The target is a DUF4625 domain-containing protein from Crocinitomicaceae.

Target sequence: MKNIFMFATIALLSTSIVSCNKDKENPTIVVSTPENHTTFKWGEEVHVEATFTDDTELKSYKVFVGDADGNHNHDIGFMEEGTTTETSYEFHEHFMIPDSVASMAYIYFEVTDAEEKTTTEQVMIHFEE

Starting minibinder sequence: QLSREQRRLRQRLQMRQELQRLLQEQRQRLQQGQGQAQQQGRRRVRYYYDAFEQRWYPVYYPQ

In silico complex, binder last:
């Protein structure tokens, strides 16, 4: 009868191994440019520079321009997605401000690590003639 | 002097023309095998909006 008890003990140890990944920190987003609330003129080029980091491994990112509700801005028409397996990724892009946009928009940043943890950031920008 | 509506139409036409150019360049890269990085799971994609079709179009770049 001891063999049955030992077998049941092994099965319990197997089930206790399954469930928990120890959480690492969420990925980090640091936006270098633009500063929050920067004002641009119509016809100006906006440069976007950010660093994405994760203590384990990145997986993917998405960066786009939208309104306060997260709807994409179709007059600016900027959206980029990418994949990376690095612990650090430097994002560099640019877009033009058309002549008749709304008076403001957000640049949204979404970063997902290999453990499927997601971090978001946003930067508000303003536009004038 | 263009009106606001005429300027917006011009900007949408300019974006469409640029998108068509980028898509043509992408087709040429795929014919040369330069687009295969997407098939290997390492890809960067920038989307452009066509206001006339009301669609986003992907343009693929290497990392």
């Amino acid at each position: 009868m001891k063999n049955i008890f030992m077998f049941a003990t092994i099965a319990l140890l197997s089930t206790s191994i399954v469930s928990c990944n120890k959480d690492k920190e969420n990925p980090t987003i640091v936006v270098s440019t633009p500063e929050n609330h920067t004002t641009f003129k119509w016809g100006e080029e906006v440069h976007v520079e950010a660093t994405f980091t994760d203590d384990t491994e990145l997986k993917s990112y998405k960066v786009f321009v939208g309104d306060a509700d997260g709807n994409h801005n179709h007059d600016i028409g900027f959206m980029e997605e990418g994949t990376t397996t690095e612990t650090s990724y430097e994002f560099h892009e640019h877009f033009m401000i058309p002549d008749s946009v709304a008076s403001m928009a957000y640049i949204y940043f979404e970063v997902t690590d290999a453990e499927e943890k997601t971090t978001t950031e946003q930067v508000m920008i303003h536009f004038e003639e | 002097q263009l009106s606001r509506e005429q300027r917006r139409l011009r900007q949408r036409l300019q974006m469409r023309q640029e998108l068509q150019r980028l898509l043509q360049e992408q087709r040429q890269r795929l014919q040369q095998g330069q687009g295969q990085a997407q098939q290997q799971g390492r890809r960067r994609v920038r989307y452009y909006y066509d206001a006339f079709e009301q669609r986003w179009y992907p343009v693929y770049y290497p990392q």

All structures and binding effects here are computed rather than measured, and may be mistaken.

What happens when the binder gets threonine in place of Ser3, aspartate in place of Arg12, proline in place of Ala37 and arginine in place of Gln54?

The modelled interface improves, and this becomes the parent sequence for the next round. Of the four, only Arg12 had a steady contact, a salt bridge to the target's Asp75. That is lost, but on the same helix Arg8 now packs against Asp75, and Arg4 reaches the target's Trp42 and Glu129. These gains may outweigh the losses, though no single swap can be credited.

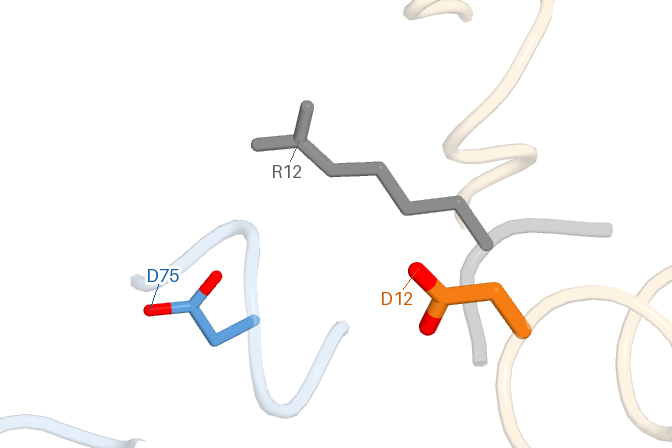
Aspartate in place of Arg12 near Asp75, with the old side chain gray, the new one orange and the target blue. Here and below, any dashes link polar atoms that lie close in one sampled model; only those that persist from model to model count as bonds in the text.

How does the binder's first strand take tyrosine in place of Val45 and glutamine in place of Tyr49?

The pair is predicted to diminish binding sharply. Val45 pairs its backbone with the target's Glu81, and Tyr49 rests against and hydrogen-bonds to target His74. The variant cannot be placed reliably, so which contact fails is unclear.

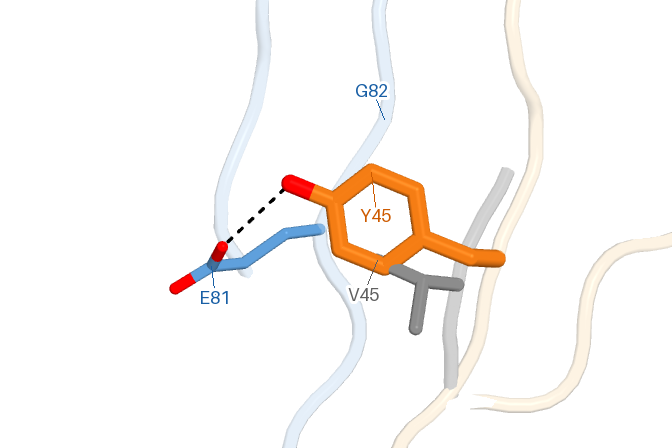
Tyrosine in place of Val45, with target Glu81 and Gly82.

What about alanine in place of Gly41 and lysine in place of Arg43?

This round is predicted to be neutral, and the parent sequence stays. Lysine keeps the charge but only grazes the target's Thr83, where arginine made backbone hydrogen bonds. The contacts do not explain why that costs so little.

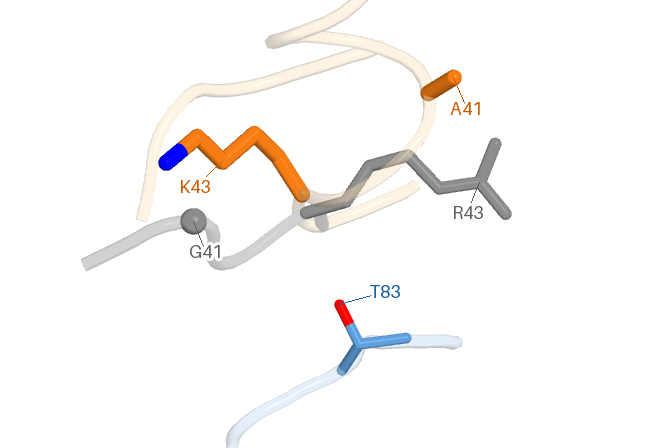
Lysine in place of Arg43 and alanine in place of Gly41, with target Thr83.

And glutamine in place of Gly41 with asparagine in place of Val45?

These are expected to hurt badly, and no dependable complex emerges. Gly41 hardly meets the target, whereas Val45 sits in the paired strand. Asparagine's poorer fit to strands is one possible cause.

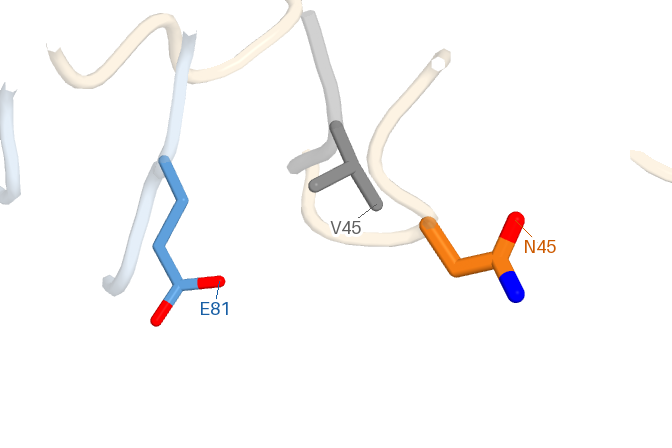
Asparagine in place of Val45, overlaid on the parent's pose beside target Glu81.

What comes of asparagine in place of Gln11, threonine in place of Arg42, glutamate in place of Arg46 and phenylalanine in place of Tyr49?

The variant is predicted to bind far more weakly, with no clear placement. In the parent sequence, Gln11 hydrogen-bonds to the target's Asp99, while Arg42 and Arg46 form salt bridges with its Glu86 and Glu93. Removing one positive charge and reversing another probably suits this acidic surface poorly.

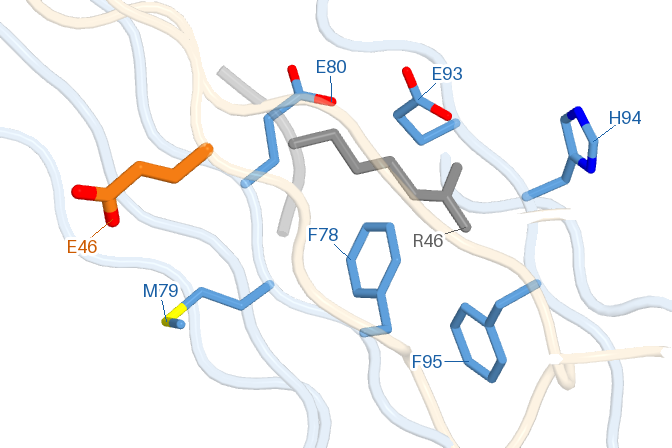
Glutamate in place of Arg46, overlaid on the parent's pose near target Phe78, Glu93 and His94.

How do isoleucine in place of Leu19 and tyrosine in place of Arg43 fare?

They are predicted to boost binding, and both enter the parent sequence. Position 19 makes no lasting target contact. Tyr43 keeps the backbone bonds to the target's Thr83 and adds packing along Glu81, Gly82 and Thr83. A flat ring can lie close over glycine, making tyrosine the likelier contributor.

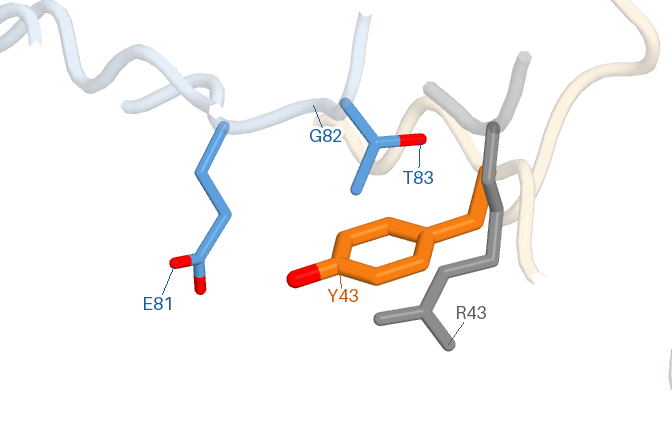
Tyrosine in place of Arg43, with target Glu81, Gly82 and Thr83.

What follows from proline in place of Val45 and phenylalanine in place of Tyr47?

The swaps are predicted to be strongly deleterious, leaving the binder's position uncertain. Both original residues hydrogen-bond to the target's Glu81, Val45 by its backbone and Tyr47 by its hydroxyl. Proline lacks the backbone NH and phenylalanine the hydroxyl, so both links could suffer.

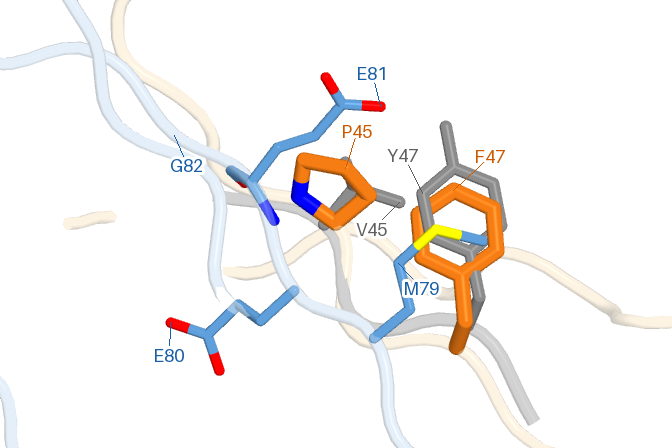
Phenylalanine in place of Tyr47 and proline in place of Val45, overlaid near target Met79 to Glu81.

What if asparagine stands in place of both Arg8 and Tyr43, alanine in place of Val45 and glutamine in place of Tyr47?

Predicted binding diminishes greatly, and no trustworthy arrangement is found. Arg8 supplied a salt bridge to the target's Asp75, and the other three packed around its Glu81, so the helix and strand may lose their hold together.

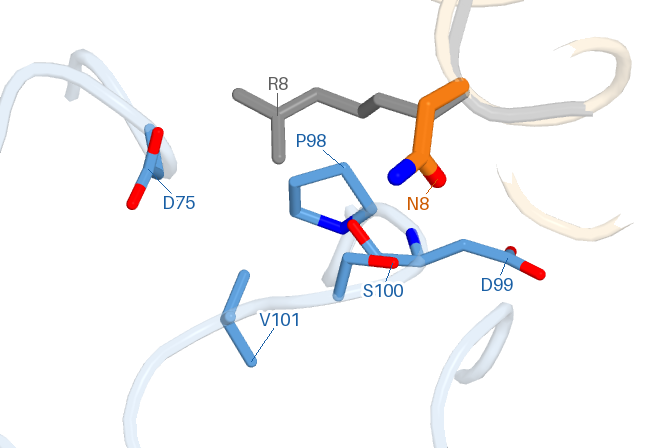
Asparagine in place of Arg8, overlaid near target Asp75, Pro98 and Asp99.

How about lysine in place of Arg4, histidine in place of Arg8, glutamate in place of Val45 and phenylalanine in place of Tyr47?

This round is expected to hurt severely and yields no reliable complex. Histidine, short and mostly uncharged, is unlikely to reproduce Arg8's bridge to target Asp75. Glutamate at 45 would also put a negative charge beside the target's Glu81.

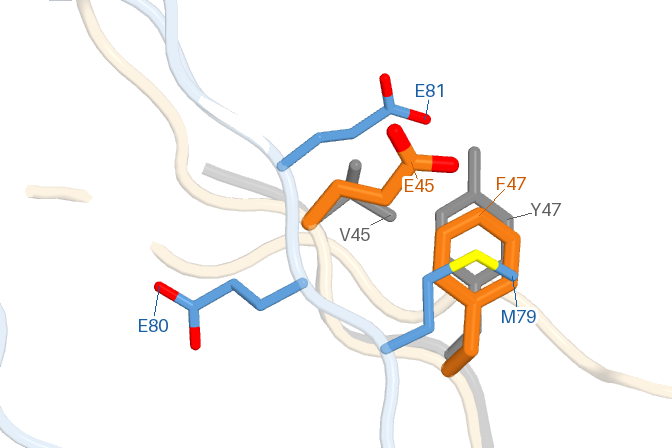
Phenylalanine in place of Tyr47 and glutamate in place of Val45, overlaid near target Met79 to Glu81.

What do tyrosine in place of Arg8 and arginine in place of Gln11 do on the helix?

The modelled interface deteriorates. Arg11 takes over the salt bridge to the target's Asp75, but Tyr8 only leans on its Ser100, and both positions lose their hydrogen bonds to its Asp99. Keeping a positive charge nearby appears not to be enough.

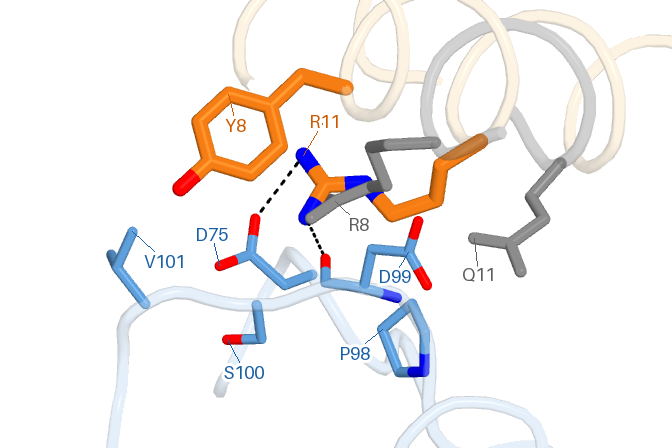
Tyrosine in place of Arg8 and arginine in place of Gln11, with target Asp75, Asp99 and Ser100.

What is the effect of arginine in place of Glu5, leucine in place of both Gly35 and Pro37, and proline in place of Gln40?

Predicted binding is essentially unchanged, and the swaps are not kept. These helix and loop positions have no steady target contact before or after, which may explain their tolerance.

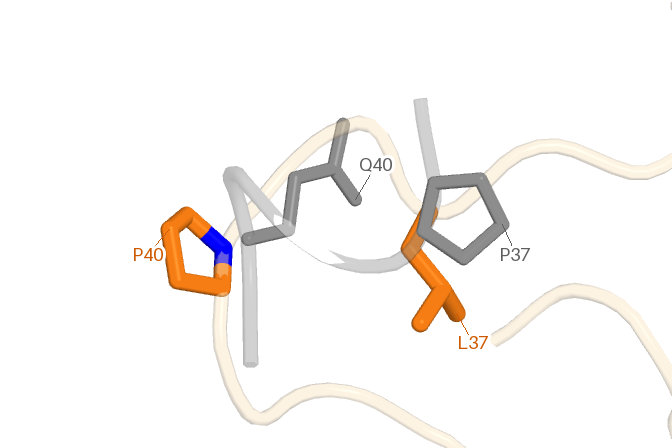
Proline in place of Gln40 and leucine in place of Pro37, with no target residue nearby.

Where do glutamate in place of Gln11, threonine in place of Tyr43, leucine in place of Val45 and phenylalanine in place of Tyr49 lead?

This design is predicted to bind more weakly. Backbone pairing survives, and Phe49 still rests on the target's His74. However, positions 43 and 45 stop packing against target Glu81, and Glu11 brings a like charge near target Asp99. Either could account for the decline.

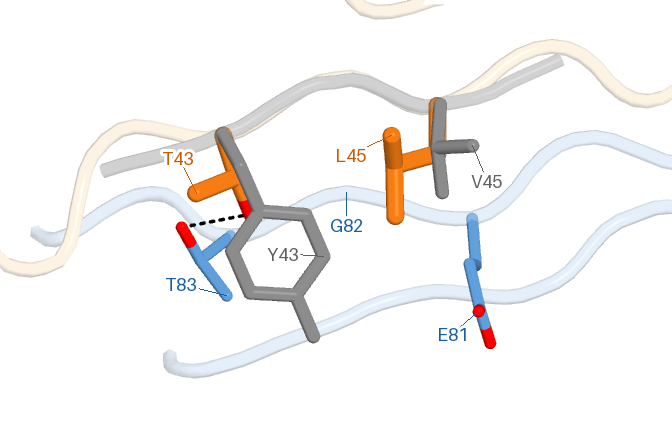
Threonine in place of Tyr43 and leucine in place of Val45, with target Glu81 to Thr83.

How does the binder respond to arginine in place of Val45 and aspartate in place of Trp56?

The pair is predicted to be neutral and is not carried forward. Trp56, on the second strand, covered the target's His72, His74 and Gly77 to Met79, while aspartate only hydrogen-bonds to His74. Arg45 keeps the backbone pairing and adds a salt bridge to target Glu81, perhaps offsetting that loss.

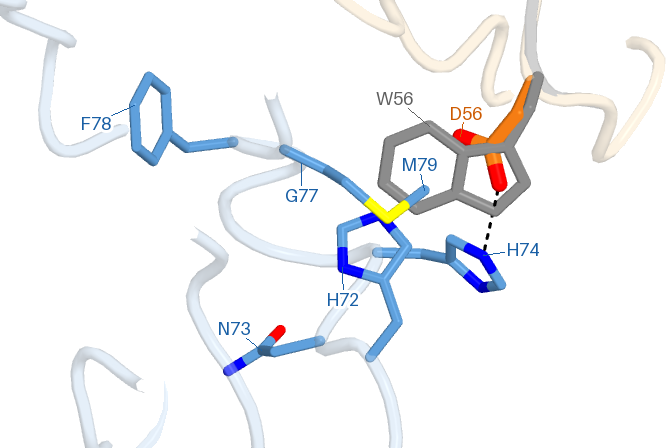
Aspartate in place of Trp56, with target His72, His74 and Gly77 to Met79.

What about isoleucine in place of Arg44 and phenylalanine in place of Tyr49?

The modelled interface holds about level, so the parent sequence stands. Isoleucine gives up salt bridges to the target's Glu80 and Glu93 but still packs against Glu80, and phenylalanine stays against target His74. Arg44's charge and Tyr49's hydroxyl seem dispensable here.

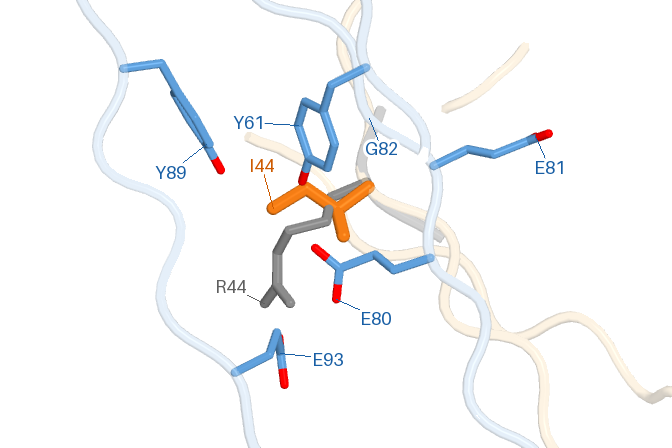
Isoleucine in place of Arg44, with target Glu80 and Glu93.

What results from leucine in place of Asp12, glycine in place of Gln39, arginine in place of Tyr43 and tyrosine in place of Trp56?

Together they are expected to hurt. Positions 12 and 39 make no steady target contact. Arg43 loses the ring's packing along target Glu81 to Thr83, and Tyr56 hydrogen-bonds to the target's His74 but no longer covers its His72 or Phe78. Reduced packing is a plausible cause.

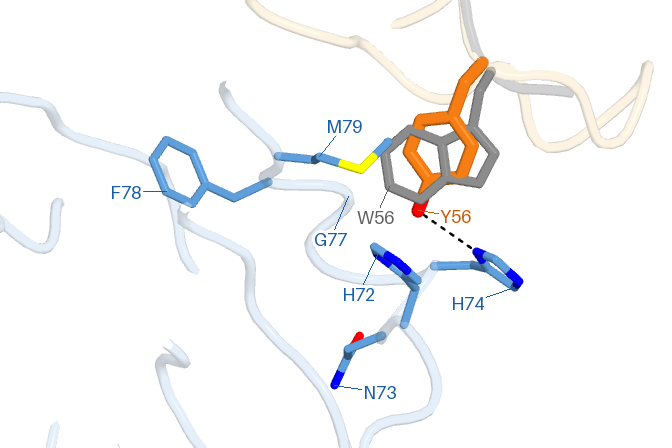
Tyrosine in place of Trp56, with target His72, His74 and Gly77 to Met79.

And methionine in place of both Arg8 and Tyr47, phenylalanine in place of Arg42 and isoleucine in place of Val45?

Much weaker binding is predicted, without a credible bound structure. Arg42 only brushed the target, and isoleucine resembles valine. Suspicion falls more on the methionines, which can supply neither Arg8's bridge to target Asp75 nor Tyr47's hydroxyl bond to target Glu81.

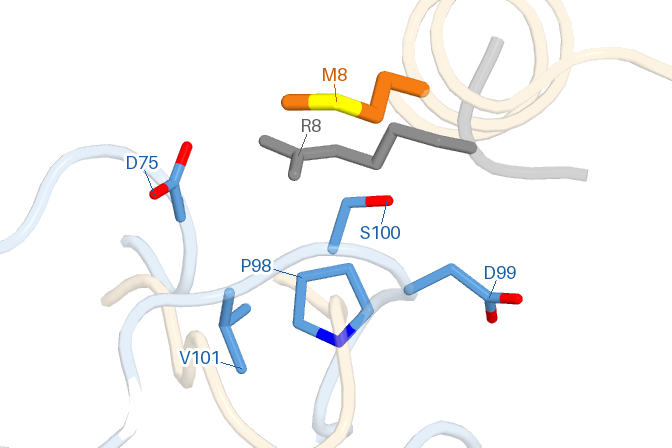
Methionine in place of Arg8, overlaid near target Asp75, Pro98 and Asp99.

What happens with leucine in place of Arg4 and glutamate in place of Arg44?

The modelled interface deteriorates markedly. Leu4 touches the target's Ser100 instead of its Trp42 and Glu129, and Glu44 faces the acidic target residues Glu80 and Glu93. Since uncharged isoleucine was tolerated at 44, repulsion or the loss of Arg4 seems a likelier cause than Arg44's missing bridges.

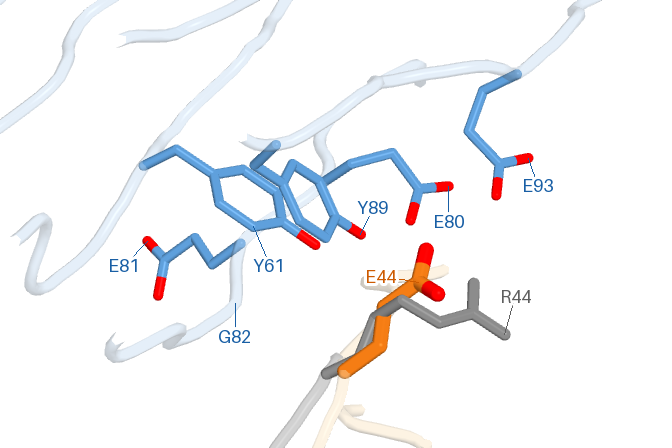
Glutamate in place of Arg44, with target Glu80 and Glu93.

How do leucine in place of Arg7, serine in place of Arg8, lysine in place of Arg42 and tyrosine in place of Arg46 turn out?

They are predicted to be highly deleterious, and the binder finds no convincing position. Arg7, Arg8 and Arg46 formed salt bridges with the target's Asp99, Asp75 and Glu93 respectively. Their uncharged replacements probably sacrifice too much attraction.

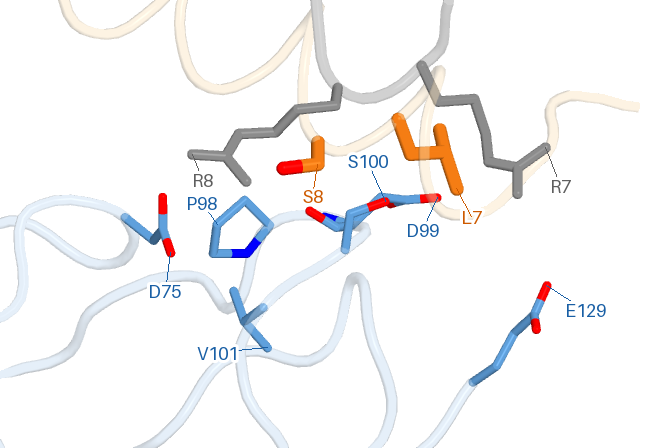
Serine in place of Arg8 and leucine in place of Arg7, overlaid near target Asp75 and Asp99.

Which design comes out best overall?

It is the parent sequence from the sixth round, predicted to bind far more tightly than the start. It carries Thr3, Asp12, Ile19, Pro37, Tyr43 and Arg54.

Final sequence: QLTREQRRLRQDLQMRQEIQRLLQEQRQRLQQGQGQPQQQGRYRVRYYYDAFERRWYPVYYPQ

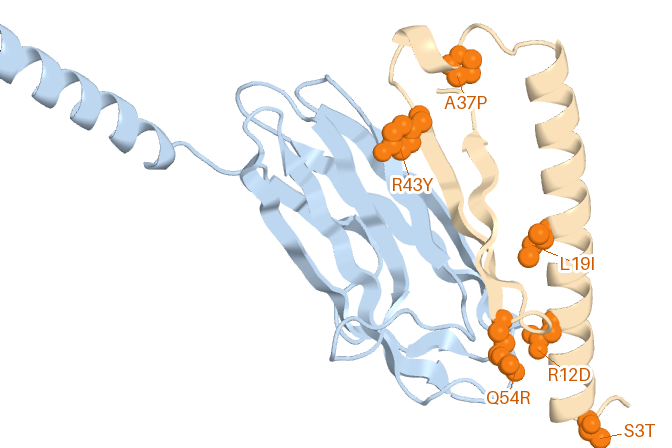
The final complex, with the target pale blue, the binder pale orange and side chains that differ from the start as orange spheres.

What does this target want from a binder?

The predictions favor a strand that pairs with the target's Met79, Glu81 and Thr83, with tyrosines at binder positions 43 and 47 for packing and arginine at 46 facing target Glu93. Valine suits position 45, though arginine is tolerated in one combination. Around target His74, they favor tyrosine or phenylalanine at 49 and a broad ring at 56, whose loss may be compensated elsewhere. On the helix, they favor Arg4, Arg7 and Arg8 facing the target's Glu129, Asp99 and Asp75, with Gln11 hydrogen-bonding to Asp99.

They disfavor acidic side chains at binder positions 11, 44, 45 and 46, poor strand formers at 45, and removal of Arg8 or Tyr47. Because every round combines swaps, these preferences for single positions remain inferences.